The target is a bacterial cytochrome c domain-containing protein.

Target sequence: MSTFNFIGKGLLALSLAASVNLVSADEFTPEDEQRWQQQFMDSVKQGRELWTSSTLGTNGVACAQCHPNAANTHPETYPKFQKQIGKVIPLWEMINWCLRNPLEGVPLAADDPKMIAIQAYVTHERRGVKLEPGKH

Starting minibinder: NELLELKDEDESSQAFVNNVISVLFMYAWEKIKLSKKGLKEFVKISEKYVYMENYTEEDLENLEKEIKEFLKKYGLSFKEFLEALKEERQ

Predicted structure:
Amino acid sequence: MSTFNFIGKGLLALSLAASVNLVSADEFTPEDEQRWQQQFMDSVKQGRELWTSSTLGTNGVACAQCHPNAANTHPETYPKFQKQIGKVIPLWEMINWCLRNPLEGVPLAADDPKMIAIQAYVTHERRGVKLEPGKH
Amino acid sequence: NELLELKDEDESSQAFVNNVISVLFMYAWEKIKLSKKGLKEFVKISEKYVYMENYTEEDLENLEKEIKEFLKKYGLSFKEFLEALKEERQ
């Protein structure tokens, strides 16, 4: 009869408490999502400031004077054929066409933080607009 | 007001004006590639009507009148502009 009275309040309870839920190092936290959303919205804010100011060009014209609130930009339809350029282009090339032509400015590299911000603004501002051919 | 007839009932006047201004720019640029003077005159129209807080039917009538005068000055057709606007809105 090997029953010693180690029914053993302390020892058995300790061994049963060893289970720990794994927190996956690969999963994103709510704090990560809040930080990413804030970083995205900071980029949108910068893009809105660029869109409404005359700092991108040399002639005193701002994007907002031709595309108030990013109207008629249709960012979700890119890449597409653009008559102004005569080929299929991504959104950032169309933004550069507008910088060079009506604003008389200098084009931005596709990975320039200003270009990224402008695209973030246009995409965010037009969020939820239904995609229809010829719609704005 | 031919312009106002193109506005949807459930569309805000601000959204409509923004669309009109953007189509006017592209129509004029495609036809004559606006000069520096023409672009400055266009910008005056844009700034006057885009930044209104409230729009009346009279405001939209005045916008139409100013668009007609602008297009006529540069030898452009208001009827062609309206067709471009209709096509963009379909």

All structures and binding effects described here are computed predictions, and none has been measured in an experiment.

Trial 1, S46L, is predicted to bind more weakly than the starting design, which serves as the reference. Ser46, on binder helix 3, hydrogen bonds to the backbone of target Gln65. With leucine there, the binder cannot be placed reliably. Leucine has no hydroxyl to make that bond and needs more room, so the site probably suits a small polar side chain.

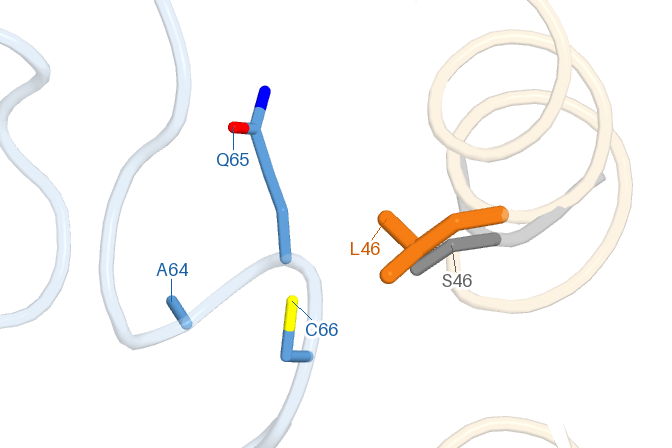
S46L beside target Ala64, Gln65 and Cys66, with the old side chain in gray, the new one in orange and target residues in blue. Here and below, any dashes link polar atoms that lie close in one sampled model; the text follows the consensus of the predictions, so the two can differ.

Trial 2, E88S, leaves predicted binding about the same and is not kept. Glu88 on binder helix 5 only grazes target Asn72, His74 and Gly134 through His136, and the shorter serine still brushes Asn72 and Lys135. Binder Ser22 also loses its hydrogen bond to the backbone of target Cys66, at no evident cost.

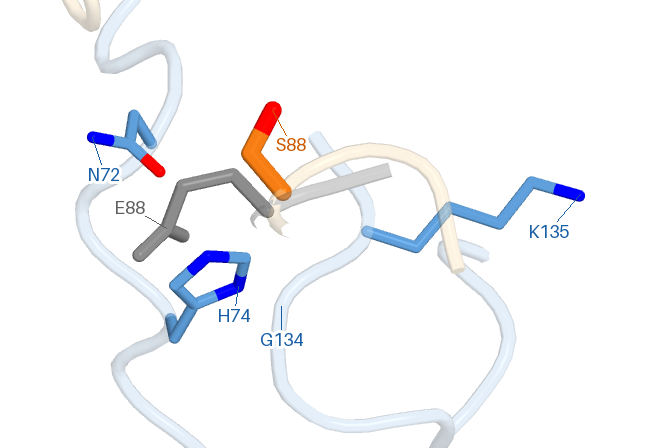
E88S with target Asn72, His74, Gly134 and Lys135.

In trial 3, K36R is predicted to bind more tightly. Lys36 on binder helix 3 has no lasting contact with the target, whereas arginine forms a salt bridge with target Glu104. Both side chains are positive, so the gain may come from arginine's longer reach and its broad guanidinium group, which pairs well with a carboxylate. This variant becomes the reference.

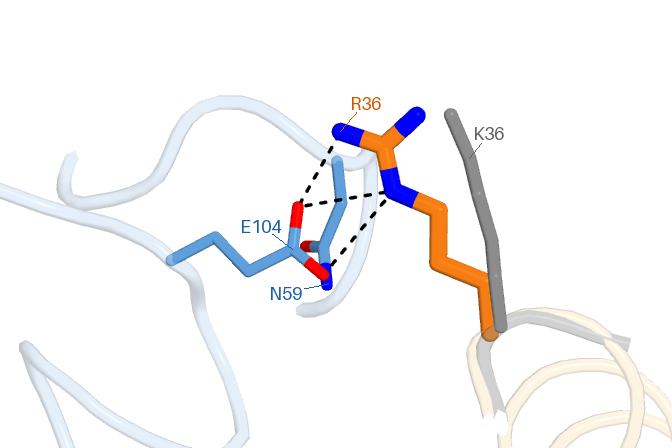
K36R with target Asn59 and Glu104.

Trial 4 makes F42R, and the variant is predicted to bind more weakly. Phe42 on binder helix 3 rests against target Cys66, while the arginine version has no dependable pose. A long, positively charged side chain is plausibly hard to accommodate at this nonpolar contact. The reference keeps Phe42.

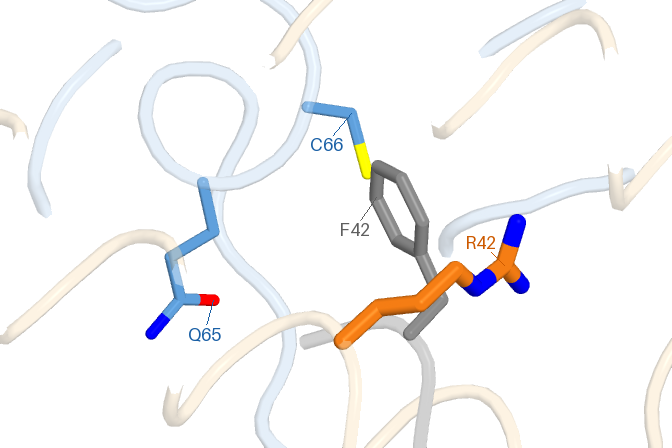
F42R with target Gln65 and Cys66.

Weaker binding is also predicted for K40N in trial 5. Lys40 on binder helix 3 donates a hydrogen bond to the backbone of target Asn59. Asparagine makes no persistent contact, probably because it is too short to span the gap. Binder Met26 picks up packing against target Gln84, but this does not offset the loss, and the swap is dropped.

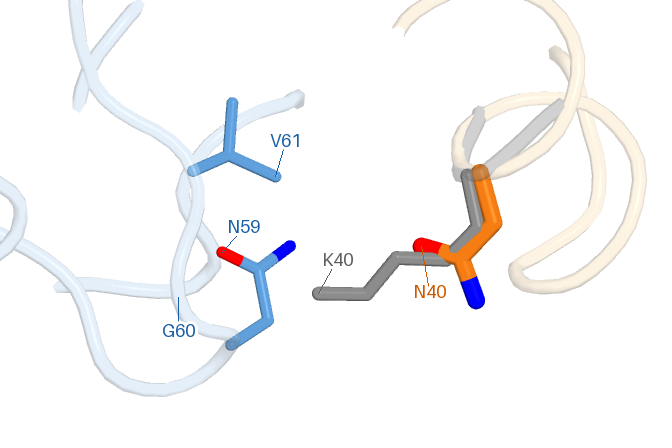
K40N with target Asn59, Gly60 and Val61.

Trial 6, V43N, is predicted to bind far more weakly. Val43 on binder helix 3 nestles against target Val61 and Gln65, and with asparagine the binder has no trustworthy placement. The two side chains are similar in size, which points to chemistry as the likely cause: an amide is costly to bury against a valine unless it finds hydrogen bond partners. Val43 stays.

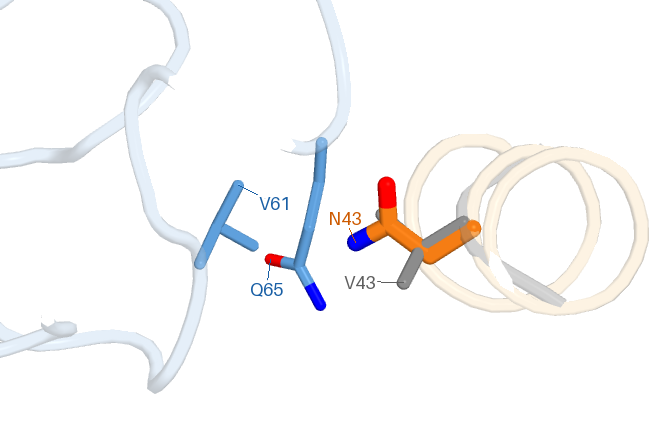
V43N laid onto the earlier design's pose, with target Val61 and Gln65.

Trial 7, F42D, is predicted to bind about as tightly as the reference. Aspartate gives up the phenylalanine's contact with target Cys66, and the binder shifts. Binder Asn18 trades packing on target Pro68 for a hydrogen bond to target Asn69, binder Phe25 loses target Pro102 and gains Gln65, and binder Ser22 leaves target Ala71. The rearrangement may compensate for the missing ring, so ring loss alone is unlikely to explain the F42R result. The swap is not carried forward.

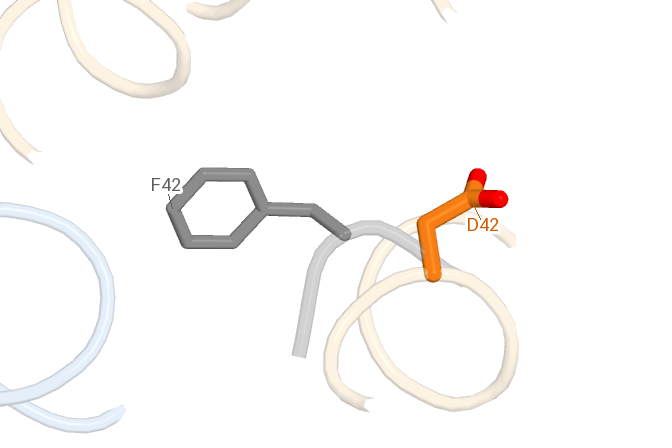
F42D with the old binder laid onto the new pose and no target residue near enough to draw.

With I21V in trial 8, the design is predicted to bind more weakly. Ile21 on binder helix 2 only skims target Gln65, Cys66 and Pro68, yet shortening it by one carbon leaves the pose uncertain. Such light contacts do not really explain the result. Ile21 is retained.

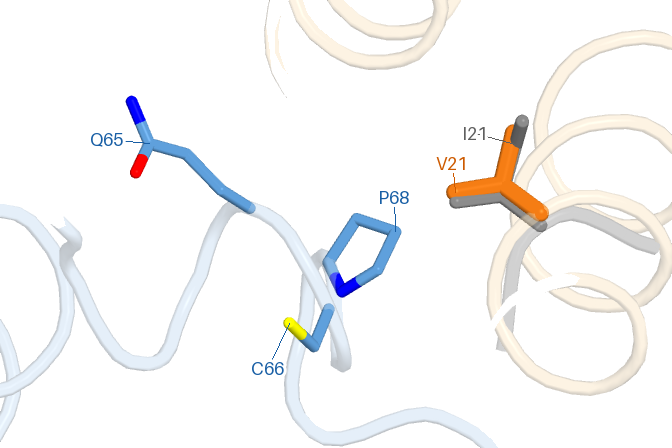
I21V with target Gln65, Cys66 and Pro68.

Trial 9, R89Q, makes no clear difference to predicted binding. Arg89 on binder helix 5 lies at the fringe of target Pro133, Gly134 and Lys135, and glutamine keeps just a faint touch on Lys135. Elsewhere, binder Leu39 comes away from target Pro102 and binder Lys40 loses its bond to target Asn59. The charge at position 89 appears to matter little, and the reference is unchanged.

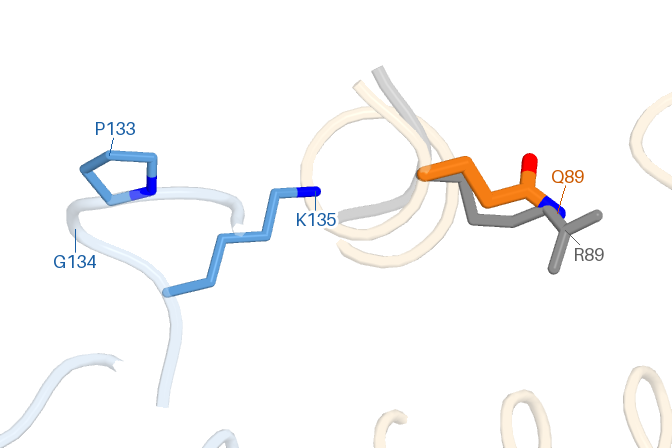
R89Q with target Pro133, Gly134 and Lys135.

A15L, in trial 10, is predicted to bind about equally well. Ala15 on binder helix 2 has a glancing contact with target His136, and leucine settles against nothing on the target. Extra hydrophobic bulk presumably needs a surface to cover before it can help. Alanine stays.

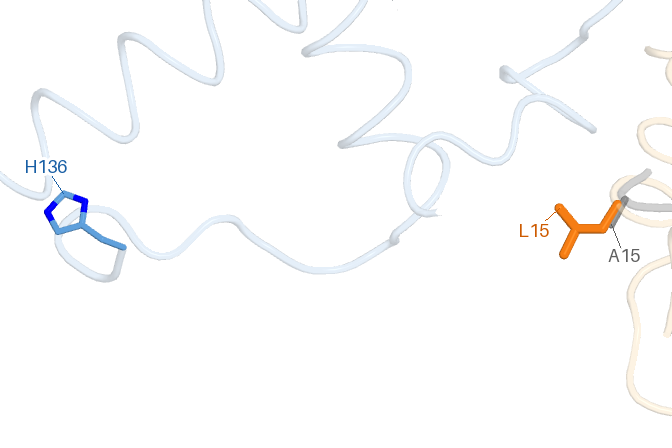
A15L with target His136.

Trial 11 makes F25Y, with essentially no change in predicted binding. At this position on binder helix 2, either ring lies against target Cys66 and Pro102. The shared aromatic face seems to do the work, with the hydroxyl tolerated but adding nothing. The reference keeps Phe25.

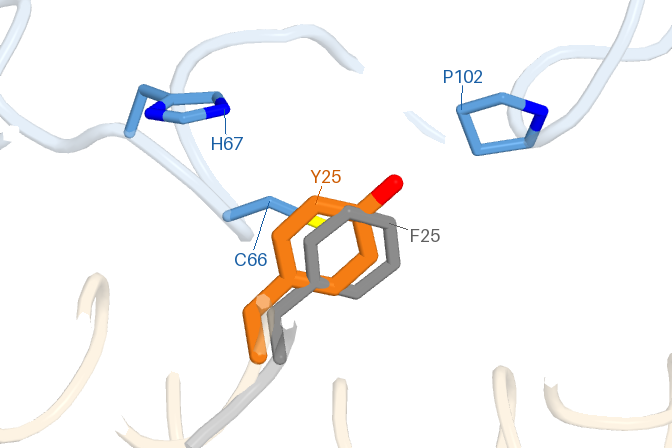
F25Y with target Cys66, His67 and Pro102.

Trial 12, E47D, is predicted to bind far more tightly. Glu47 on binder helix 3 hydrogen bonds to target Gln65, and so does aspartate, so the contacts alone do not account for the size of the gain. One possibility is that the shorter side chain holds the same carboxylate at a better distance and gives up less flexibility on binding. The reference now carries K36R/E47D.

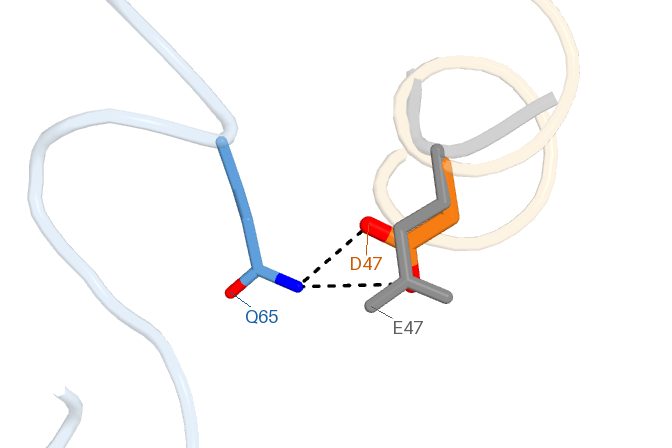
E47D with target Gln65.

In trial 13, M26D is predicted to tighten binding. In the reference, Met26 on binder helix 2 leans on target His67, whereas aspartate hydrogen bonds to target Asn72. The target residues around this position are polar, so a short hydrogen bond acceptor may suit them better than a flexible, greasy side chain. The swap joins the reference.

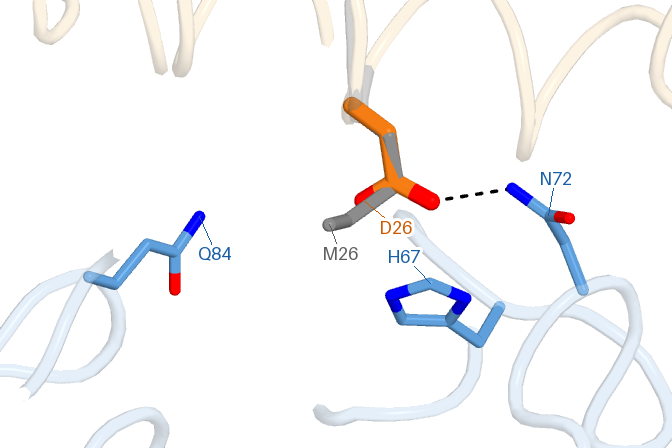
M26D with target His67, Asn72 and Gln84.

Trial 14, K40Q, leaves predicted binding about level and is not adopted. The lysine's hydrogen bond to the backbone of target Asn59 disappears, but glutamine still brushes target Asn59 and Val61. Since the shorter asparagine lost contact and fared worse, reach may matter more here than charge, although the two swaps were made on different references.

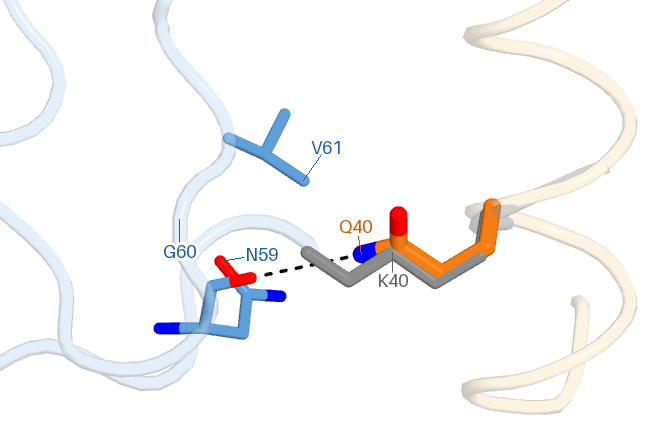
K40Q with target Asn59, Gly60 and Val61.

For D8S in trial 15, predicted binding is much the same. Position 8 sits in a binder loop, and neither aspartate nor serine engages the target consistently, so removing the charge has little to act on at the interface. Asp8 remains.

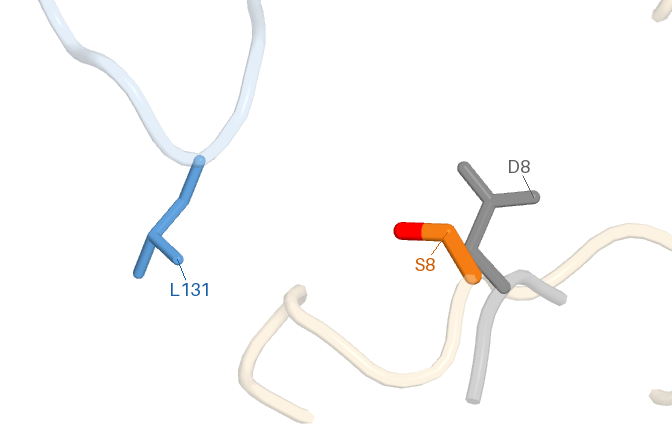
D8S with target Leu131.

Trial 16, E88N, is predicted to bind about as tightly as the reference. In this background, binder Glu88 sits against target Asn72 and hydrogen bonds to target His74. Asparagine bonds to Asn72 instead, which looks like an even trade of polar contacts. Glu88 is kept.

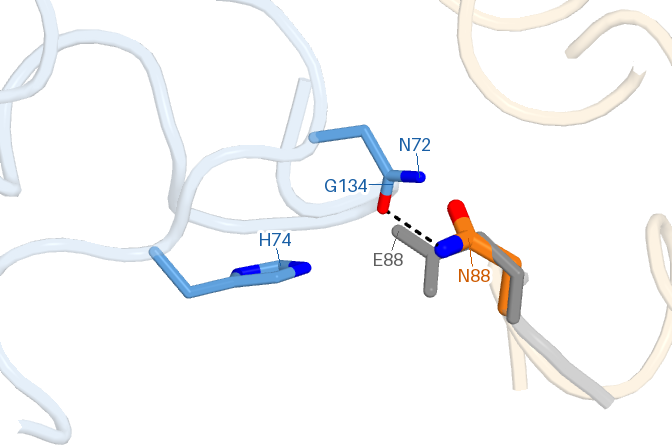
E88N with target Asn72, His74 and Gly134.

R36L, in trial 17, has no appreciable effect on predicted binding. The salt bridge to target Glu104 goes, and leucine settles against target Asn59. Arginine and leucine each find a partner where the original lysine had none, which suggests that a steady contact matters more here than positive charge. Arg36 stays in the reference.

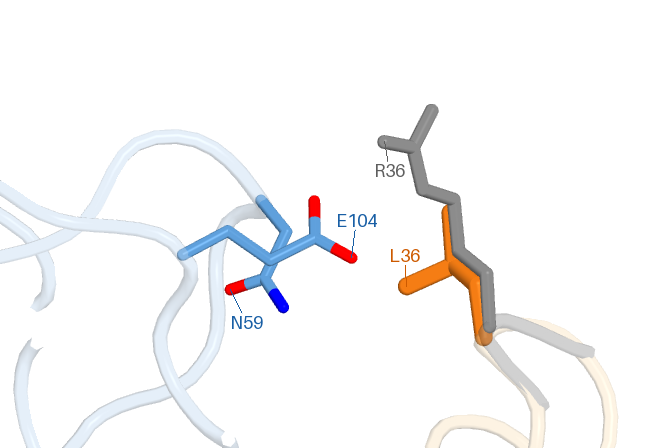
R36L with target Asn59 and Glu104.

Trial 18, E53D, is predicted to bind about the same and is not kept. Neither acid makes a lasting target contact from this binder loop. The chemical change matches E47D, but here there is apparently no partner for the shorter side chain to meet more favorably.

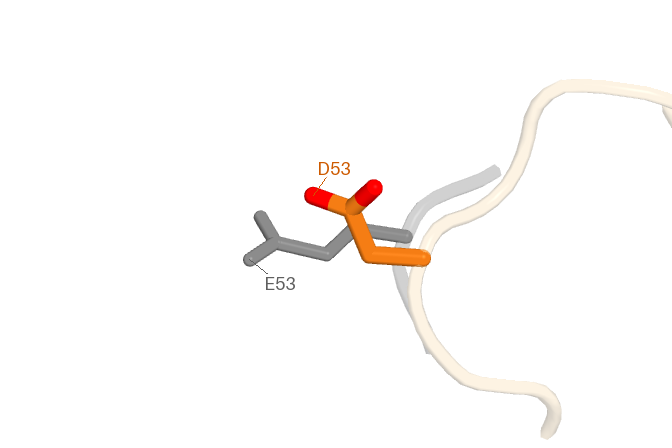
E53D, with no target residue near enough to draw.

The best design overall carries M26D/K36R/E47D. It is predicted to bind far more tightly than the starting design, and its interface is modelled with confidence.

Final minibinder: NELLELKDEDESSQAFVNNVISVLFDYAWEKIKLSRKGLKEFVKISDKYVYMENYTEEDLENLEKEIKEFLKKYGLSFKEFLEALKEERQ

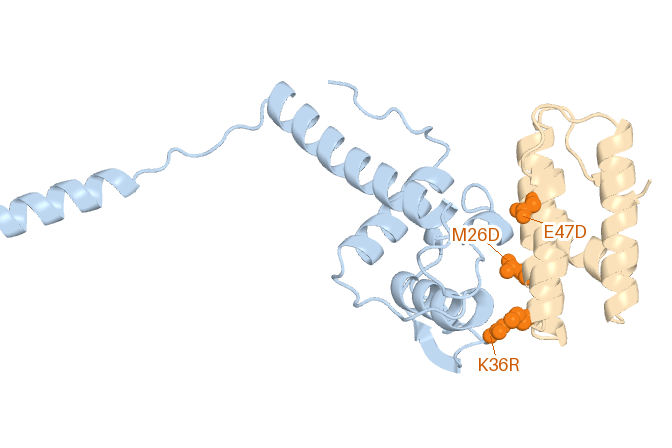
The whole final complex, with the target in pale blue, the binder in pale orange and the side chains changed by M26D/K36R/E47D as orange spheres.

Against this target, the predictions favor a largely nonpolar center presented by binder helices 2 and 3. Binder position 25 takes an aromatic ring, phenylalanine or tyrosine, against target Cys66 and Pro102. Binder Val43 covers target Val61 and Gln65, Ile21 meets target Pro68, and Phe42 meets target Cys66, although aspartate is tolerated at 42 with a shifted pose. Binder Trp29 lies against target Trp97, Asn101 and Pro102, Leu39 against target Val61 and Pro102, and Asn18 and Val50 against target Pro68, but no trial tests alternatives to these.

Around that center, the predictions favor polar side chains of suitable length. On the binder, that means aspartate at 47 for target Gln65 above all, along with aspartate at 26 for target Asn72 and serine at 46 for the target's Gln65 backbone. Binder position 36 does well with arginine reaching target Glu104 or leucine touching target Asn59, and position 40 with lysine or glutamine.

The binder swaps to avoid, on these predictions, are asparagine at 43 most of all, then leucine at 46, arginine at 42, and shortening to valine at 21 or asparagine at 40. Those tried at binder positions 8, 15, 53, 88 and 89 leave predicted binding about where it is.